User: The target is the UPF0225 protein YchJ from Nitrosophilus labii: MAPDALTLMKSRYCAYATGKVHYIIKTTHPDNSDYTEDTKRWKEDIALFCKNTDFLKLTVLQFIDGKEEAYVTFSAILSSGELKEKSRFLKKDGKWLYVDGEFN

The starting nanobody is: QVQLVESGGGLVQAGDSLRVSCAGSGFFFSLFAMGWFRQAPGKEREFVASITNYGITDYADSVRGRFTISRDNAESMMYLQMNSLKPEDTAVYYCAAKPASGTFYLSEDNVHYWGQGTQVTVSS

How does it sit on the target?

Expert: All structures and binding effects here are computed, with designs compared by a model's score for the interface, and none is measured. Numbering is sequential along each chain.

In CDR1, Phe28, Ser30 and Leu31 cover target residues Ser80 to Leu83. CDR2's Tyr54 rests on target Asn52. CDR3 lies across target helix residues Tyr16, Trp42, Asp45, Leu48 and Phe49, while its Lys98 pairs with target Asp34. Binder Phe32, Pro99 and His112 gather around target Phe103.

User: What does Leu31→Met + Ser101→Asp do in the first round?

Expert: It ranks far lower, so the start remains the running best. Leu31 touched target Ser80 and Leu83, and Ser101 sat against target Tyr16 and Phe49; the variant has no reliable placement. Burying a charge beside aromatic rings may be costly, but neither substitution is isolated.

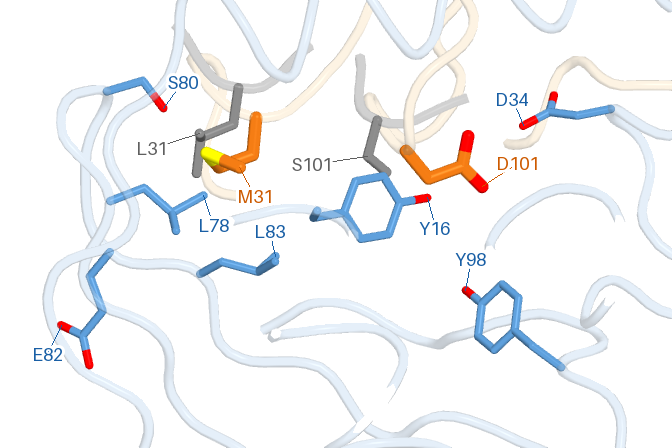
Leu31→Met + Ser101→Asp near target Tyr16, Ser80 and Leu83, with old side chains gray, new ones orange and target residues blue. Dashes in these pictures mark polar contacts in a single prediction; the text goes by what most predictions agree on, which may be fewer bonds.

User: And His112→Lys?

Expert: It is predicted to be harmless, but is not kept. This CDR3 position trades packing on target Phe103 for a hydrogen bond to target Gly101's backbone and a salt bridge with target Glu102, apparently an even exchange.

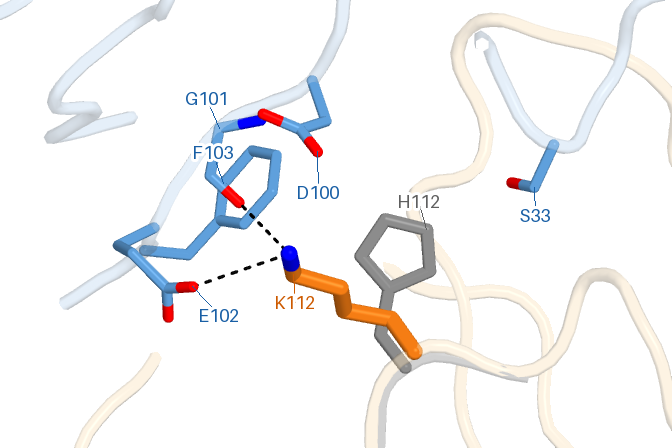
His112→Lys beside target Gly101, Glu102 and Phe103.

User: What about Tyr54→His + Pro99→Trp?

Expert: The pair is far inferior by the score. The original residues met target Asn52 and Phe103 respectively, and no dependable pose emerges without them. Tryptophan may be too bulky for proline's place.

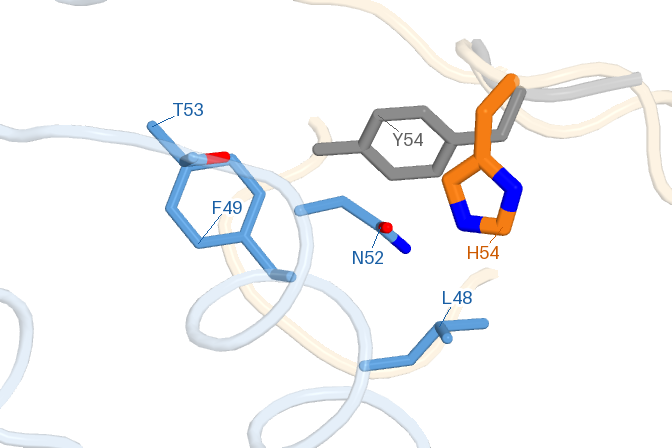
Tyr54→His, laid onto the earlier pose, near target Leu48 and Asn52.

User: Pro99→Ala on its own?

Expert: That ranks much lower. Proline lay against target Phe103, and with alanine the docking becomes uncertain. Proline's ring restricts the backbone, so it may also hold CDR3 in shape.

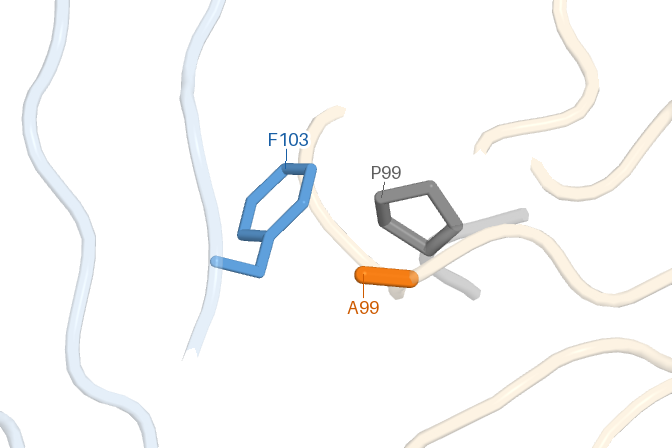
Pro99→Ala beside target Phe103.

User: How does Ser30→Leu fare?

Expert: It is predicted to be very harmful. Serine hydrogen-bonded to the backbone of target Ser80, in a loop. Leucine's side chain cannot, which may be why the variant finds no convincing pose.

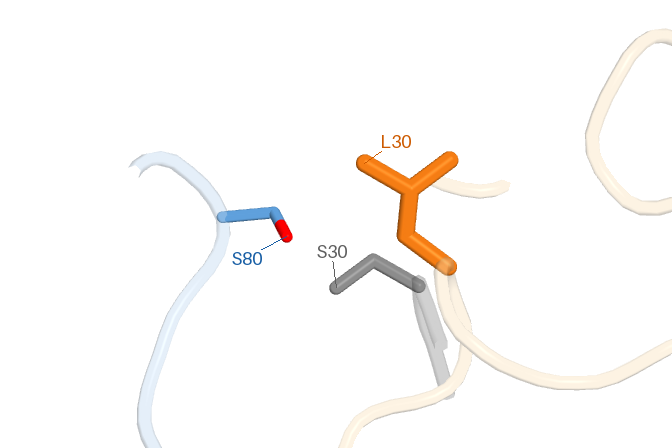
Ser30→Leu beside target Ser80.

User: Tyr54→Ser?

Expert: The design ranks far lower. Tyrosine reached target Asn52, whereas serine, probably too short, makes no lasting contact.

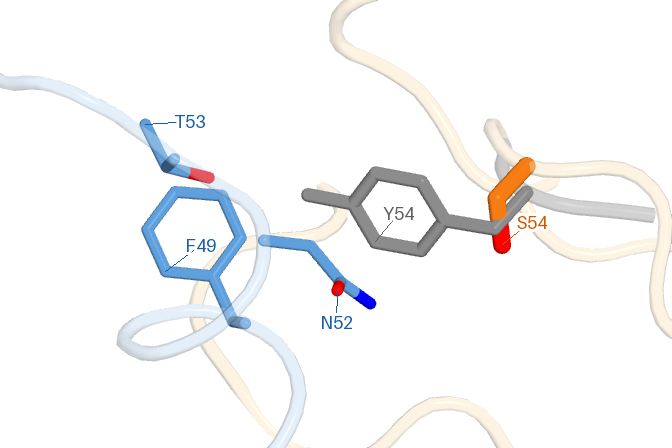
Tyr54→Ser near target Phe49, Asn52 and Thr53.

User: What happens with Phe104→Gly?

Expert: It ranks higher and becomes the running best. This CDR3 residue gives up packing on target Asp45 and Leu48 but keeps its backbone hydrogen bond to Asp45. Lost packing does not explain a gain; perhaps glycine lets the loop settle more easily against the helix.

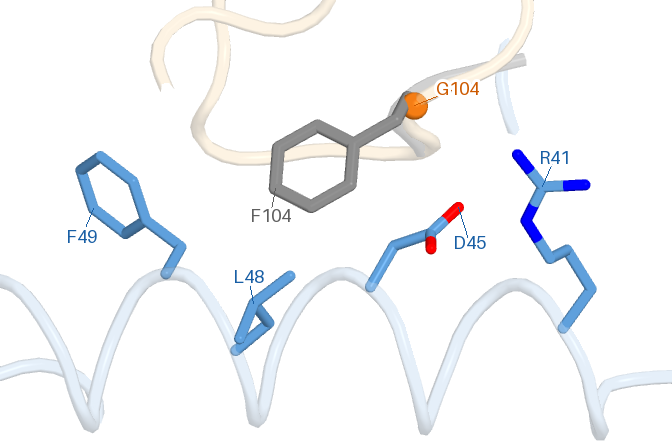
Phe104→Gly near target Asp45 and Leu48.

User: From there, Ala100→Met + Tyr105→Trp?

Expert: By the score, that is far inferior. The CDR3 positions still touch target Phe49 and Arg41 respectively, but binder Tyr113 stops packing on target Phe103. The added bulk may displace the loop.

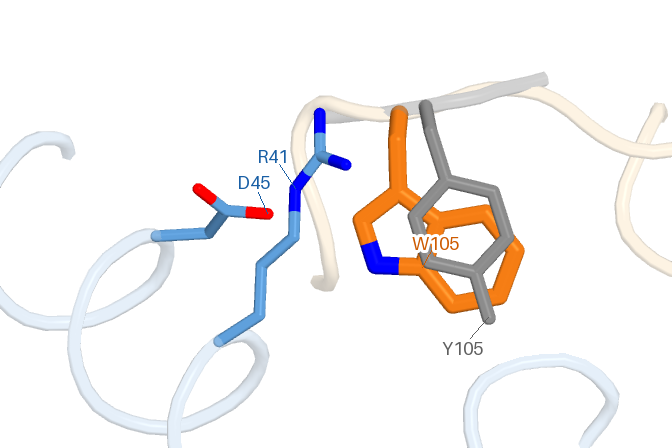
Tyr105→Trp near target Arg41 and Asp45.

User: And Pro99→Gly + Ala100→Leu?

Expert: They are predicted to be very harmful. The old residues lay on target Phe103 and Phe49, and the variant cannot be placed with confidence. A looser backbone, a larger side chain or both could be responsible.

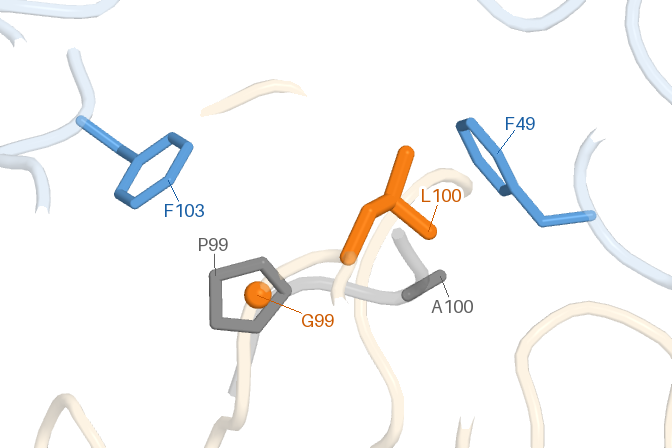
Pro99→Gly + Ala100→Leu, laid onto the earlier pose, near target Phe49 and Phe103.

User: What of Phe32→Trp + Tyr113→Trp?

Expert: The ranking hardly moves, and the running best stands. Both tryptophans retain packing on target Phe103, though position 113 loses its hydrogen bond to that residue's backbone. New contacts may compensate: binder Leu31 meets target Gly81, and binder Asp58 forms a salt bridge with target Arg41.

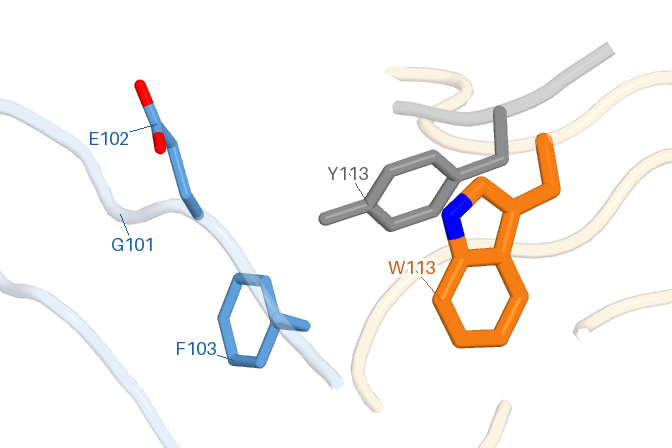
Tyr113→Trp beside target Glu102 and Phe103.

User: Tyr54→Asp + Tyr105→Phe?

Expert: Together they are predicted to be harmless, and are not carried forward. Position 54 swaps packing on target Leu48 and Asn52 for a hydrogen bond to Asn52. Phe105 still leans on target Arg41, suggesting that this contact needs no hydroxyl.

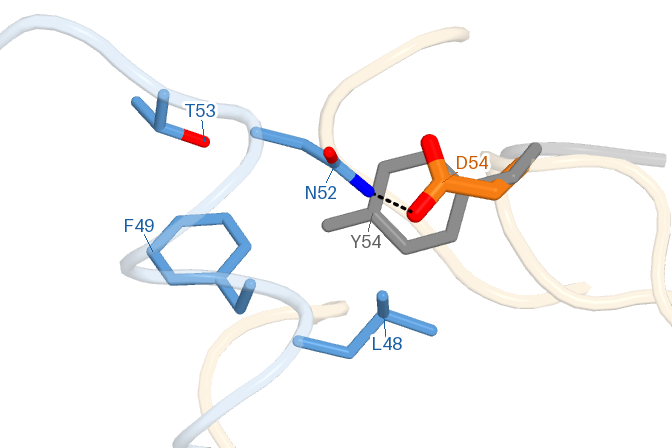
Tyr54→Asp near target Leu48 and Asn52.

User: What does Pro99→Ala do now that Gly104 is present?

Expert: It ranks lower, though less drastically than before. Alanine keeps the contact with target Phe103 this time, which supports the idea that proline contributes shape as well as packing.

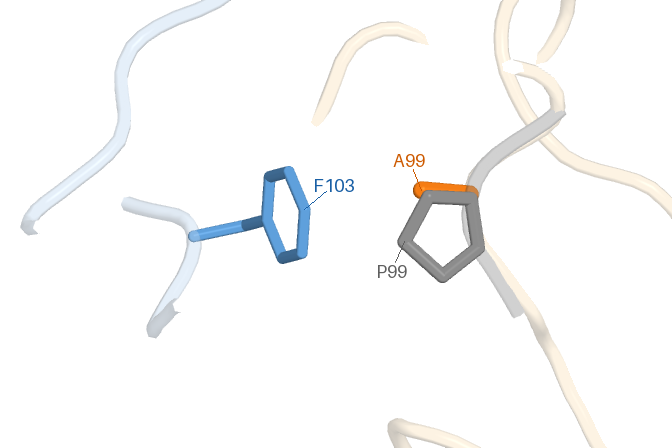
Pro99→Ala with target Phe103.

User: How about Phe27→Gln + Ile56→Leu?

Expert: This pair is superior by the score and joins the running best. In CDR1, Phe27 only grazed target Asn104, and glutamine has no stable contact. In CDR2, residue 56 brushes target Leu48 either way. Binder Leu31 gains target Gly81, while binder Tyr113 loses its hydrogen bond and packing with target Phe103. These shifts do not clearly explain the gain.

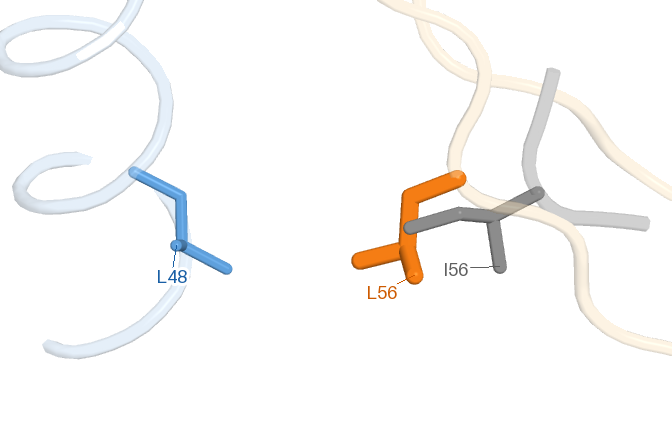
Ile56→Leu beside target Leu48.

User: Next, Phe28→Ile + Ala100→Val?

Expert: That round ranks far lower. Residue 28 moves from target Glu82 and Asn104 to target Phe103, and binder Leu31 loses target Gly81, suggesting that CDR1 shifts. Val100 still meets target Phe49, though its branching may crowd it.

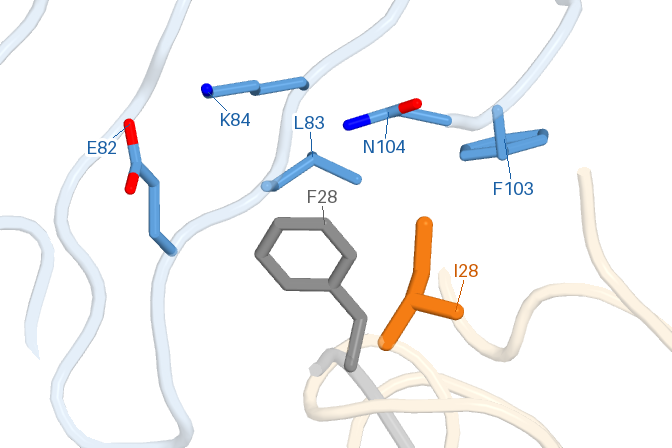
Phe28→Ile near target Glu82, Phe103 and Asn104.

User: Ala100→Met + Tyr105→Asp?

Expert: The combination is predicted to be harmful. Asp105 adds a salt bridge to target Arg41, and binder Tyr113 regains its hydrogen bond, but binder Tyr54 loses target Leu48. Met100 remains on target Phe49, where its size may outweigh the new polar contacts.

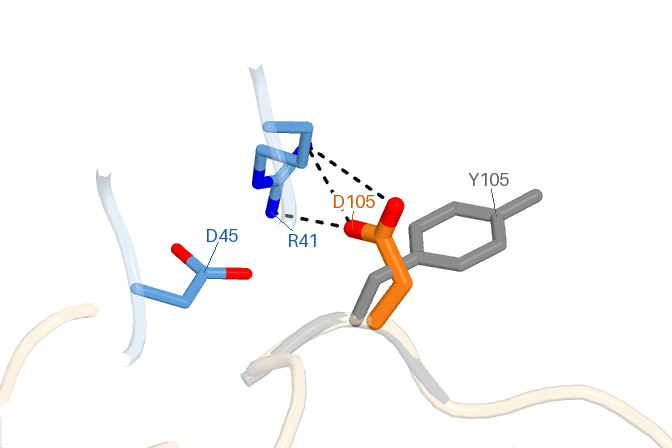
Tyr105→Asp near target Arg41 and Asp45.

User: And Tyr54→Glu?

Expert: It is inferior by the score. Glutamate touches target Asn52 but not target Leu48, which presumably suits a ring better. Binder Leu31 also loses target Gly81, although binder Tyr113 recovers its hydrogen bond.

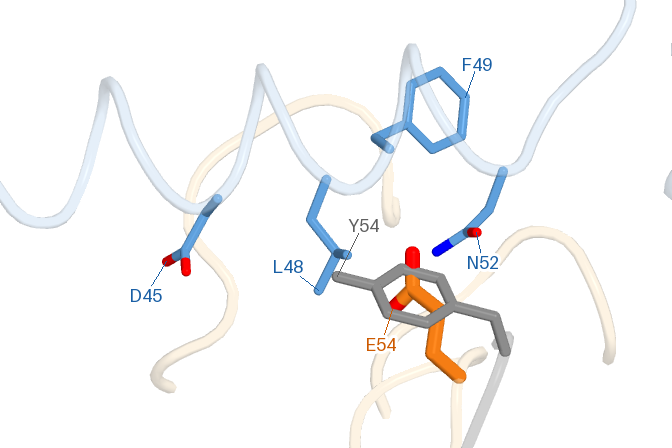
Tyr54→Glu near target Leu48 and Asn52.

User: What comes of Ser30→Tyr + Ser101→Ile?

Expert: It ranks much lower. Tyr30 lies against target Ser80 and Gly81, and Ile101 against target Tyr16 and Phe49, but the hydrogen bonds to Ser80 and Tyr16 disappear. Binder Leu31 and Phe32 also lose target Gly81 and Phe103 respectively, as if the larger side chains prevent a close fit.

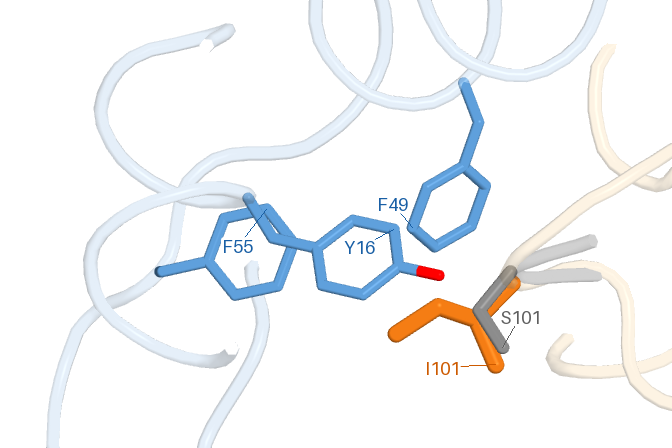
Ser101→Ile near target Tyr16 and Phe49.

User: Tyr54→Ala + Asn110→Trp?

Expert: These are predicted to be very harmful. Tyr54 covered target Leu48 and Asn52, and CDR3's Asn110 touched target Ser33. No trustworthy pose remains, so the cost of removing one ring cannot be separated from that of adding bulk elsewhere.

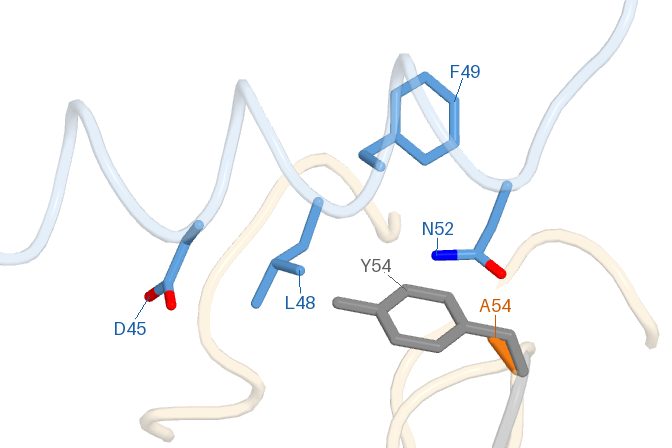
Tyr54→Ala, laid onto the earlier pose, near target Leu48 and Asn52.

User: And Tyr105→Ile + His112→Lys?

Expert: The pair ranks higher and becomes the running best. Isoleucine keeps the packing on target Arg41, while lysine leaves target Phe103 to bond with target Gly101's backbone and pair with target Glu102. Lysine made the same contacts earlier without a gain, so the benefit may come from isoleucine, the combination or the changed background.

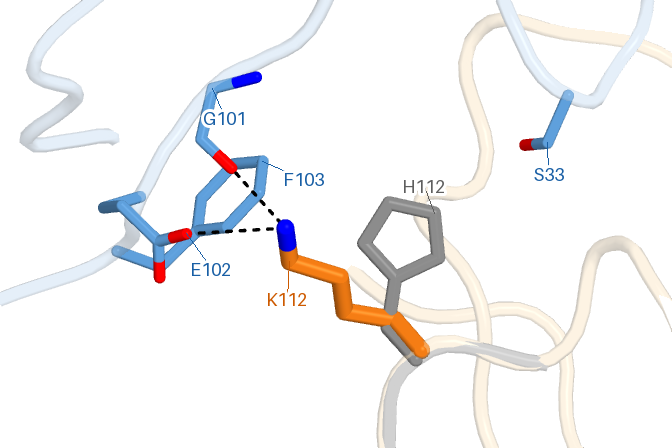
His112→Lys near target Gly101, Glu102 and Phe103.

User: Which design is best overall?

Expert: The one carrying Phe27→Gln + Ile56→Leu + Phe104→Gly + Tyr105→Ile + His112→Lys. It ranks far higher than the start, and its interface is confidently predicted.

Its sequence is: QVQLVESGGGLVQAGDSLRVSCAGSGQFFSLFAMGWFRQAPGKEREFVASITNYGLTDYADSVRGRFTISRDNAESMMYLQMNSLKPEDTAVYYCAAKPASGTGILSEDNVKYWGQGTQVTVSS

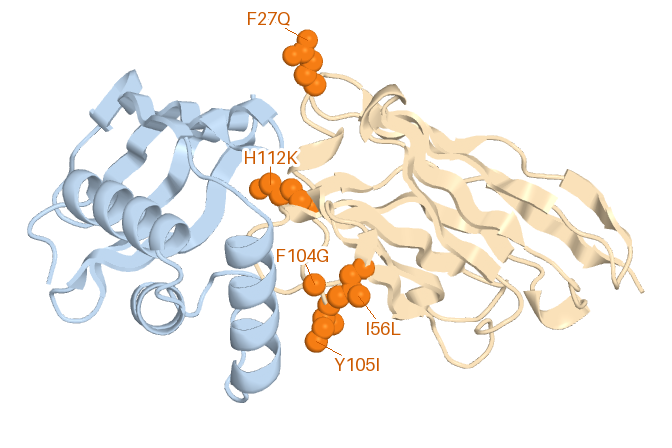
The final complex, with the target pale blue, the binder pale orange and side chains that differ from the start as orange spheres.

User: What does this target want from a binder?

Expert: The predictions favor small residues where the loops come close: Ser30 bonding to target Ser80, Ala100 and Ser101 against target Phe49 and Tyr16, and Gly104 at target Asp45. The evidence for positions 100 and 101 comes only from paired substitutions.

They also favor rigid Pro99 and an aromatic residue 32 against target Phe103, hydrophobic Phe28 and Leu31 in CDR1, and Tyr54 reaching target Leu48 and Asn52, although aspartate there is tolerated alongside Phe105. In the best design, Lys98 and Lys112 complement target Asp34 and Glu102, and Ile105 rests on target Arg41.

They disfavor replacing Pro99, enlarging positions 30, 100 or 101, and shortening residue 54 until it loses contact. An added salt bridge alone does not guarantee better predicted binding.